# Reading a series of minibinder mutants against thymidylate kinase

The target was thymidylate kinase: MNGLFVSFEGVDGVGKTTQVERLRAYLEAQGRTVVVTREPGGTALGKAIRQLLLHGVDGGAVDIAPRAEALLFAADRAQHVAETIRPALERGEVVITDRYLDSSLAYQAGGRELTPEEIRSLSMWATNNLLPDRTYLLDMDPALSHHRLEHAEDRMESAGDDFQSRTRQAFLDLAAAEPNRFRVIDASQSIEAVWAAIESDIKELA

The starting binder was: RNYTDEELIELAREFLVNMRGLRLNEVYATRPGPESLFIYHEATDLKTGEINNYLAVIMFQDGEIYRILLKPFRR

Backbone model:
Amino acid sequence: MNGLFVSFEGVDGVGKTTQVERLRAYLEAQGRTVVVTREPGGTALGKAIRQLLLHGVDGGAVDIAPRAEALLFAADRAQHVAETIRPALERGEVVITDRYLDSSLAYQAGGRELTPEEIRSLSMWATNNLLPDRTYLLDMDPALSHHRLEHAEDRMESAGDDFQSRTRQAFLDLAAAEPNRFRVIDASQSIEAVWAAIESDIKELA
Amino acid sequence: RNYTDEELIELAREFLVNMRGLRLNEVYATRPGPESLFIYHEATDLKTGEINNYLAVIMFQDGEIYRILLKPFRR
């Protein structure tokens, strides 16, 4: 049985974790060995890289350059592919990852210095051109999931609304560019309806 | 492990000082979903003395911080 590589993408609040677990259970019931994983930090090296990205070195005030940040995420991805993903696929196993290179494109590209083409080229090199066989993009209007933790300032919140809208559109643009790999699923539906769409699709693929 | 909102704000404060050389002056937060926190803040750049507004996006996977993004914006 050939290996199967599946990724889940989407903005926060779309229910990815629930659907990942349902997909794992379904495929295991079909007799497949399934590896569930995530980025960053999926390997020992990746955990060290994650610490650098989140906490710096020795608590120093370091302004990490955008290119350096992109390289560190790519290094984490390179190790994750080499140590975990590709070996599992070569054994004929299913790999389900919660986020992959499309997250870097959606969140990192279009910033101060980095184009989508540059981020994509970096990720393709880092992974030796490994793409998922299927990417489930769980899509939802961000306005449906917004929560407030403190008294809001309406003028400040437009920056957050802009970020959410641009990130969602970046994912949708990626899906439009690779329609054979992506399946865009309306995540505003019930958990069962979202799962039914995934189940119907994975039956054709697996 | 789940972080409280207060723990996340303090982590973002430490990150901004340590990784970006910023000192937070004014802070409030919203939660756009269960796996992210938006922190809107005014901060002083410790290298230049400039005061700017930032959106810090803190993202989680399985209760652990996955990514921190910093986006300047104008009020």

All structures, and all verdicts on whether binding rose, fell or held, were computed rather than measured.

## 1. L55I and Y66L

In the starting binder, the first template, Leu55 on strand 3 rested against target Phe163, and Tyr66 on strand 4 against target Glu39, Pro40 and Arg99. Due to L55I and Y66L, the predicted interaction was undermined. The mutant could not be placed reliably on the target. Leucine may have covered less surface than the tyrosine ring, but the two effects were not separated.

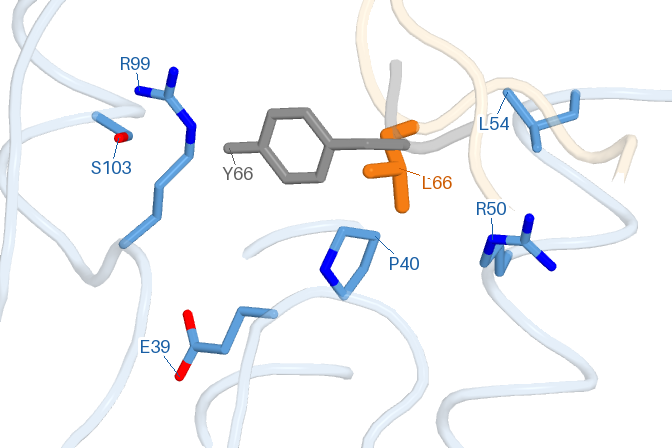
Y66L on the template's pose near target Glu39, Pro40 and Arg99, with the old side chain gray, the new one orange and target residues blue. These views use one predicted model apiece and draw its polar contacts as dashes; only those that persist from model to model count as bonds in the text.

## 2. S36D and V57N

Binder Ser36 on strand 2 hydrogen-bonded to target Asp12, while Val57 on strand 3 touched target Phe163. The S36D/V57N mutant lost a great deal of predicted affinity, and no dependable pose emerged. Either edit could have hurt, since one set a carboxylate beside another and the other brought a polar amide to an aromatic surface.

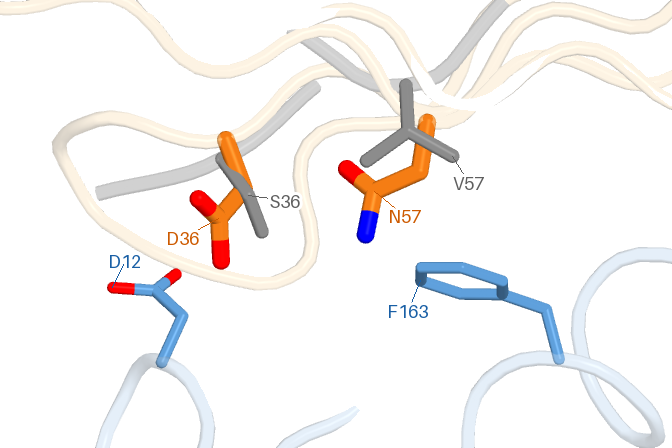
S36D and V57N on the template's pose, with target Asp12 and Phe163.

## 3. R20I and G33R

Arg20 on binder helix 1 formed a salt bridge with target Glu69, and the binder's loop residue Gly33 just grazed target Asp12 and Ser145. The R20I/G33R form was predicted to grip the target far less tightly. Its placement was uncertain. Isoleucine could not have kept the salt bridge, and arginine may have crowded a spot suited to glycine.

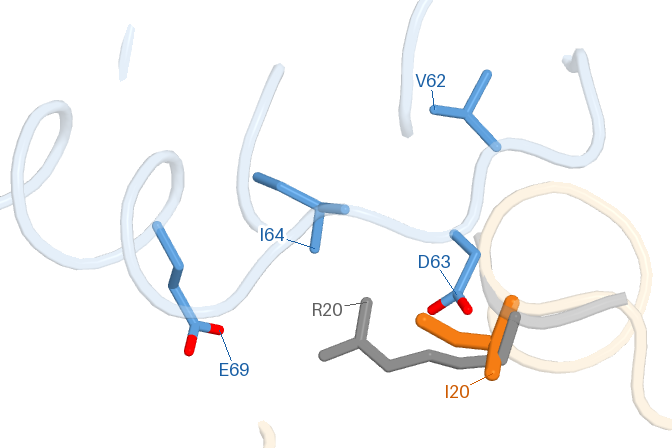
R20I on the template's pose, near target Asp63 and Glu69.

## 4. S36R and R75A

These edits replaced binder Ser36, the hydrogen-bond partner of target Asp12, and the binder's terminal Arg75, which touched target Met156 near the like charge of target Arg155. The mutant's computed binding fell far short of the template's, with no trustworthy pose. Both edits looked reasonable by charge alone, so arginine's bulk at position 36 or the loss of the Met156 contact may have mattered more.

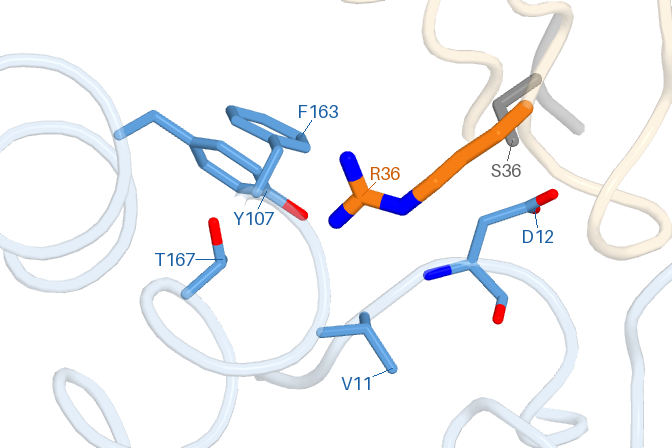
S36R on the template's pose, among target Asp12, Tyr107 and Phe163.

## 5. R20F and E35D

Binder Arg20 paired with target Glu69. Glu35, in a binder loop, made a backbone hydrogen bond to target Asp12 despite their shared charge. In predicted binding, R20F/E35D versus the template ended in a large advantage to the template. The new contacts could not be established. As in mutant 3, a hydrophobic residue had replaced Arg20, hinting that its charge mattered, although a second edit clouded both cases.

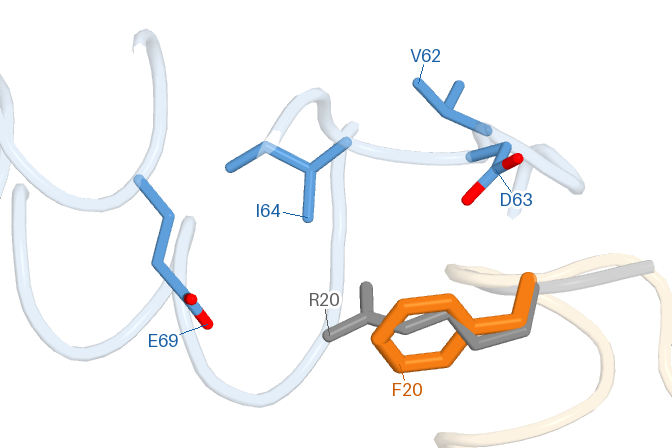
R20F on the template's pose, near target Val62, Asp63, Ile64 and Glu69.

## 6. M19N and Y28N

Met19 on binder helix 1 nestled against target His55, Gly56 and Ile64. Binder Tyr28 on strand 1 lay across target Glu150, Ala152, Glu153 and Met156. The M19N/Y28N mutant was expected to lose affinity, and it had no well-defined pose. Short, polar asparagines probably gave up packing at one or both sites.

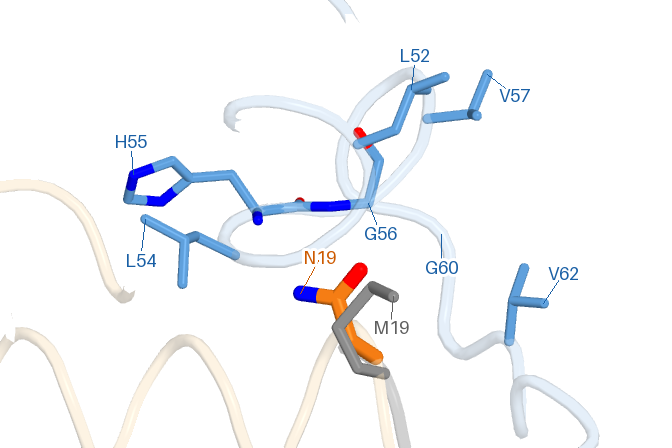
M19N on the template's pose, beside target Leu54, His55, Gly56 and Val62.

## 7. R31E

Arg31 on binder strand 1 touched target His147 and Leu149 and shared a backbone hydrogen bond with that histidine. Due to R31E, the predicted interaction was greatly reinforced, and this mutant became the template.

Glu31 kept the Leu149 contact and hydrogen-bonded to target His146, though it lay near the like charge of target Asp161. Elsewhere, binder Glu14 gained packing and a hydrogen bond with target His55, and binder Val17 reached target Ala61. Binder Met19 left His55, and binder Ser36 lost its packing and backbone hydrogen bond with target Asp12. Glutamate may have suited the target's histidine-bearing loop better, but the distant changes suggested that the whole binder had also settled differently.

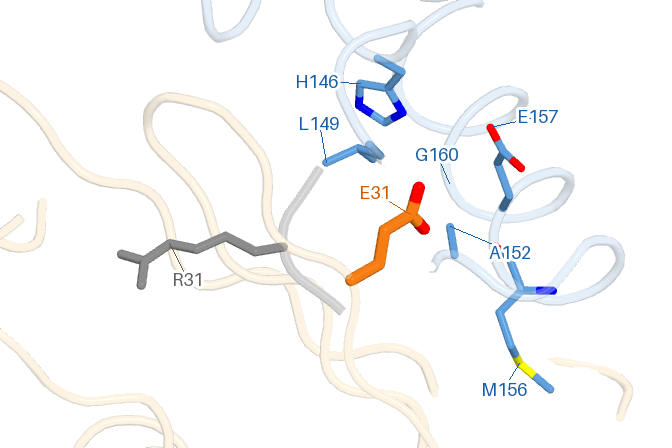
R31E with the old binder laid onto the new pose, near target His146, Leu149 and Met156.

## 8. M19W

In the new template, binder Met19 fitted against target Leu53, Gly56 and Ile64, with backbone hydrogen bonds to target Val62 and Ile64. The M19W mutant lost much of its predicted affinity and had no reliable pose. A rigid indole probably could not follow the contour that flexible methionine did.

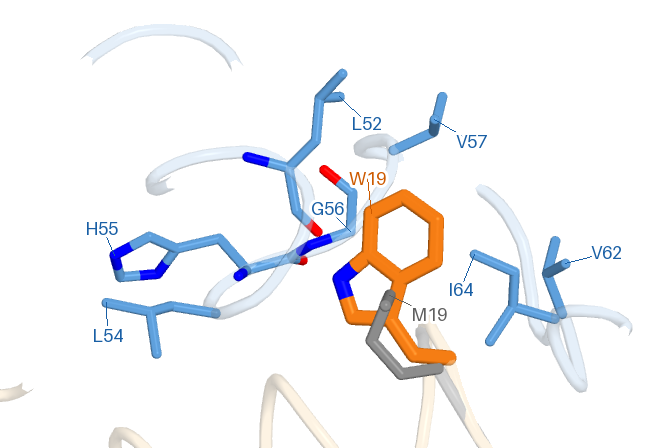
M19W on the template's pose, beside target Gly56, Val62 and Ile64.

## 9. N18K and M19I

On binder helix 1, Asn18 hydrogen-bonded to the backbone of target His55, and Met19 sat against target Leu53, Gly56 and Ile64. The N18K/M19I form was modelled as gripping far less tightly, and its position remained unresolved. Lysine may have broken the hydrogen bond, or isoleucine, which branches close to the backbone, may have fitted poorly despite being hydrophobic.

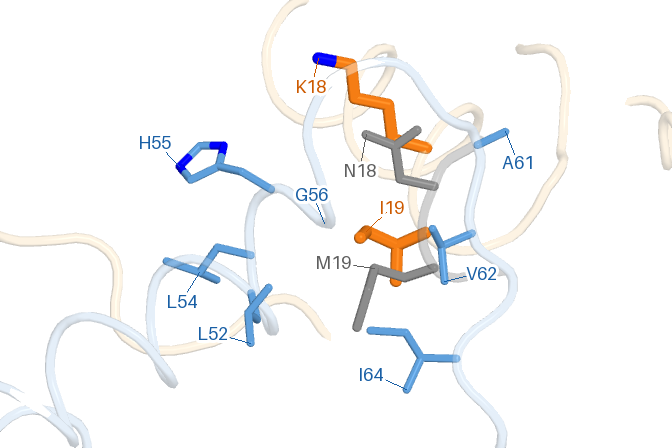
M19I and N18K with target His55, Gly56, Val62 and Ile64.

## 10. Y3F

Tyr3, in the loop at the binder's N terminus, had no consistent contact with the target. In computed binding, the Y3F mutant underperformed the template by a wide margin and yielded no dependable pose. Only a hydroxyl had been removed, and the contacts did not explain the result.

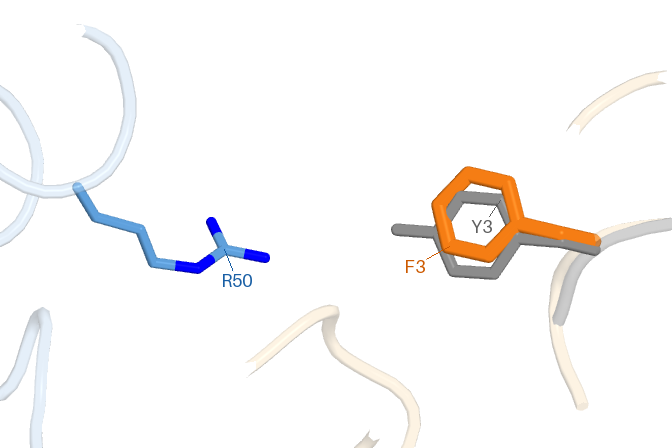
Y3F on the template's pose, with target Arg50.

## 11. E14L and R75S

Glu14 on binder helix 1 touched and hydrogen-bonded to target His55, whereas binder Arg75 now only brushed target Arg155. Comparing E14L/R75S with the template gave the template a large predicted advantage. The mutant could not be located with confidence. Losing the His55 hydrogen bond was a plausible cause, but Arg75 had also been replaced in mutant 4 and could not be dismissed.

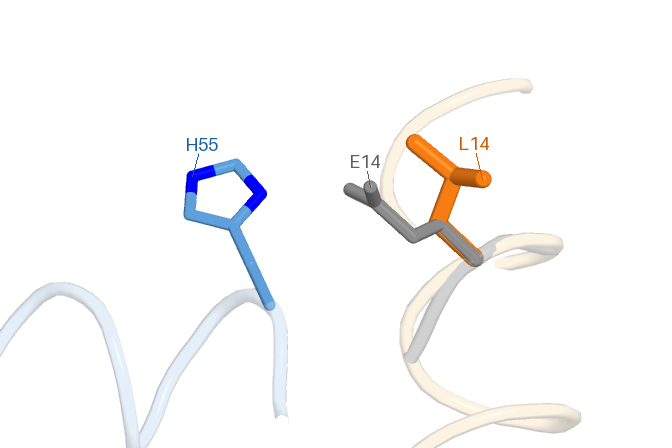
E14L on the template's pose, beside target His55.

## 12. F15Y and I65V

Binder Phe15 on helix 1 and Ile65 on strand 4 both leaned on target Leu54. The F15Y/I65V mutant was expected to gain affinity, and both edits entered the template.

Tyr15 and Val65 still touched Leu54. Binder Arg20 gained a salt bridge with target Asp63, and binder Tyr66 a hydrogen bond to target Arg99. Meanwhile, binder Val17 left target Ala61, and both Val17 and Met19 lost backbone hydrogen bonds to target Val62. A small repacking around Leu54 may have favored the new polar contacts, though neither edit could be credited alone.

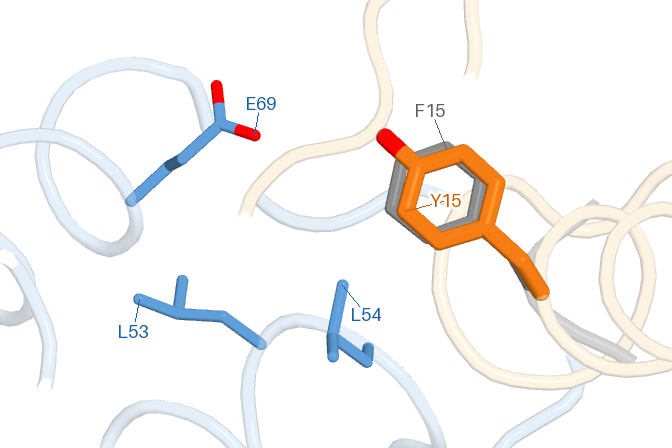
F15Y with target Leu53, Leu54 and Glu69.

## 13. E35N and V57P

The backbone of binder Glu35 hydrogen-bonded to target Asp12, with the two acids close together, and binder Val57 touched target Phe163. Due to E35N and V57P, the modelled interaction was severely undermined, leaving no clear pose. Proline lacks the backbone NH used in sheet pairing, so damage to strand 3 may have outweighed any relief of charge repulsion.

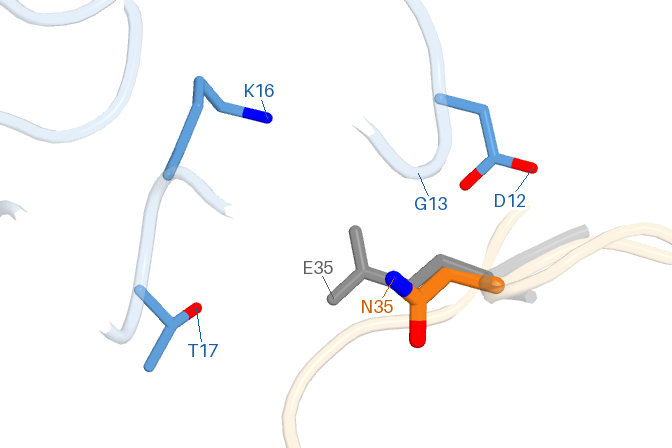
E35N on the template's pose, near target Asp12, Gly13, Lys16 and Thr17.

## 14. M19F

Binder Met19 still contacted target Leu53, Gly56 and Ile64 and kept its backbone hydrogen bond with Ile64. The M19F mutant suffered a large loss of predicted affinity.

Phe19 lay against target His55 instead. Binder Glu14 lost its hold on that histidine, and binder Tyr15 came off target Leu54, although binder Gln61 gained a hydrogen bond to the backbone of target Glu39. The ring apparently could not occupy methionine's site and disturbed its neighbors. A strict shape requirement would also fit the asparagine, tryptophan and isoleucine results.

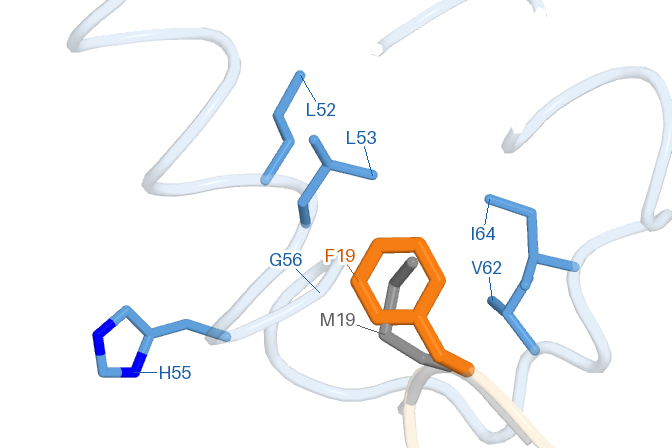
M19F among target Leu53, His55, Gly56 and Ile64.

## 15. F38Y

Phe38 on binder strand 2 lay against target Gly160, Phe163 and Gln164. The F38Y form was predicted to grip about as tightly as the template, and the edit was not carried forward. Tyr38 kept those contacts, reached target His146 and hydrogen-bonded to Gln164. The new bond may only have repaid the cost of stripping water from the hydroxyl.

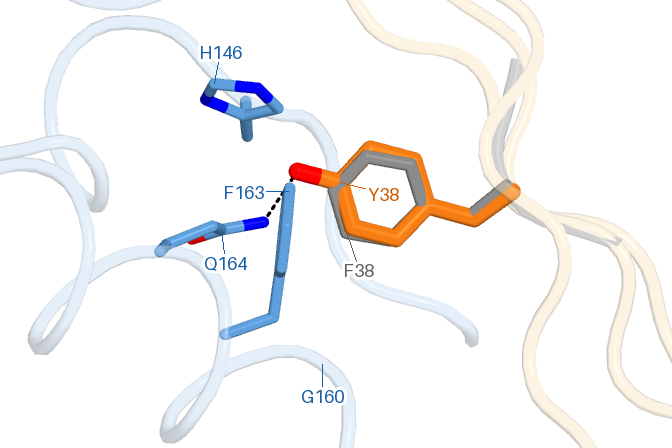
F38Y with target His146, Gly160, Phe163 and Gln164.

## 16. Y15F and K71E

Binder Tyr15, here returned to phenylalanine, touched target Leu54, and Lys71 on binder strand 4 touched target Phe163. The Y15F/K71E mutant outperformed the template in predicted binding and took its place.

Both contacts survived, and Glu71 added a salt bridge with target Arg166. Binder Arg20 switched its salt bridge from target Asp63 to Glu69, and binder Arg20 and Gly21 gained backbone hydrogen bonds with target Val62. The Arg166 pairing was an appealing explanation, but it was not isolated. Improvements had accompanied both directions of the swap at position 15, suggesting that either ring was acceptable.

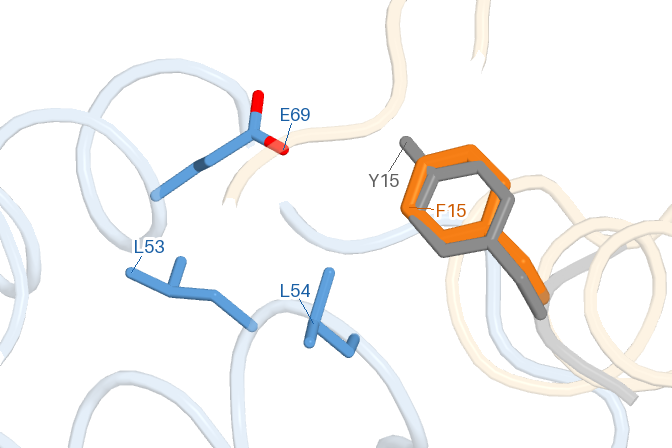
Y15F with target Leu53, Leu54 and Glu69.

## 17. F15L and F38S

Binder Phe15 rested on target Leu54, and binder Phe38 on target Gly160, Phe163 and Gln164. The F15L/F38S mutant was expected to lose a great deal of affinity, so the template stayed. No reliable pose was found. Each edit removed an aromatic ring, probably leaving one or both target patches poorly covered.

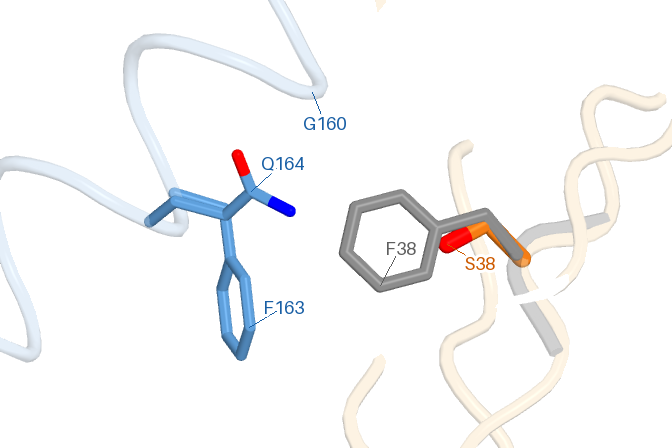
F38S on the template's pose, facing target Gly160, Phe163 and Gln164.

## What the target wanted from a binder

The best design was mutant 16, which carried R31E, I65V and K71E and far exceeded the start in predicted binding, with a confidently modelled interface.

Its sequence was: RNYTDEELIELAREFLVNMRGLRLNEVYATEPGPESLFIYHEATDLKTGEINNYLAVIMFQDGEVYRILLEPFRR

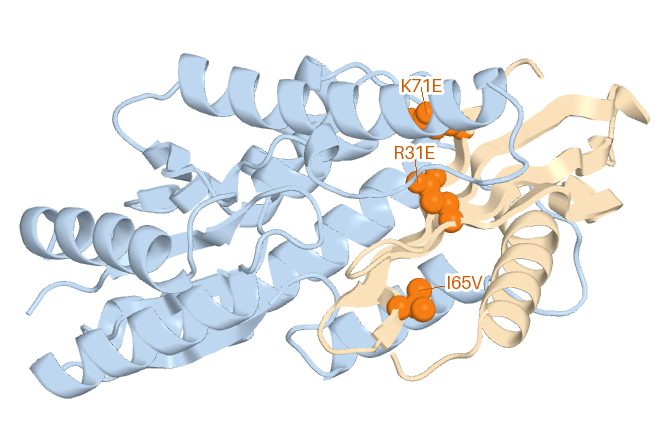
The whole final complex, with the target pale blue, the binder pale orange and the side chains changed by R31E, I65V and K71E as orange spheres.

On binder helix 1, the predictions favored methionine at position 19, against target Leu53, Gly56 and Ile64, and an aromatic ring at 15, which shared target Leu54 with binder Val65 and Ile68. They also favored keeping binder Glu14 and Asn18 as hydrogen-bond partners for target His55, and binder Arg20 for target Glu69, although that evidence came from paired edits.

On the binder's sheet, they favored phenylalanine or tyrosine at 38 and a hydrophobic residue such as valine at 57, both against target Phe163, along with tyrosine at 66 by target Pro40 and Arg99. Glutamate was preferred at 31, beside target His147 and Leu149 in the final model, and was the only gain traced to a single edit. Glutamate at 71, opposite target Arg166, was probably helpful too.

The predictions argued most directly against large rings at binder position 19 and, for unexplained reasons, against removing the hydroxyl of binder Tyr3. Paired edits also cautioned against hydrophobic residues at 20, charged residues at 36, asparagine or proline at 57, and smaller replacements for the binder's interface aromatics.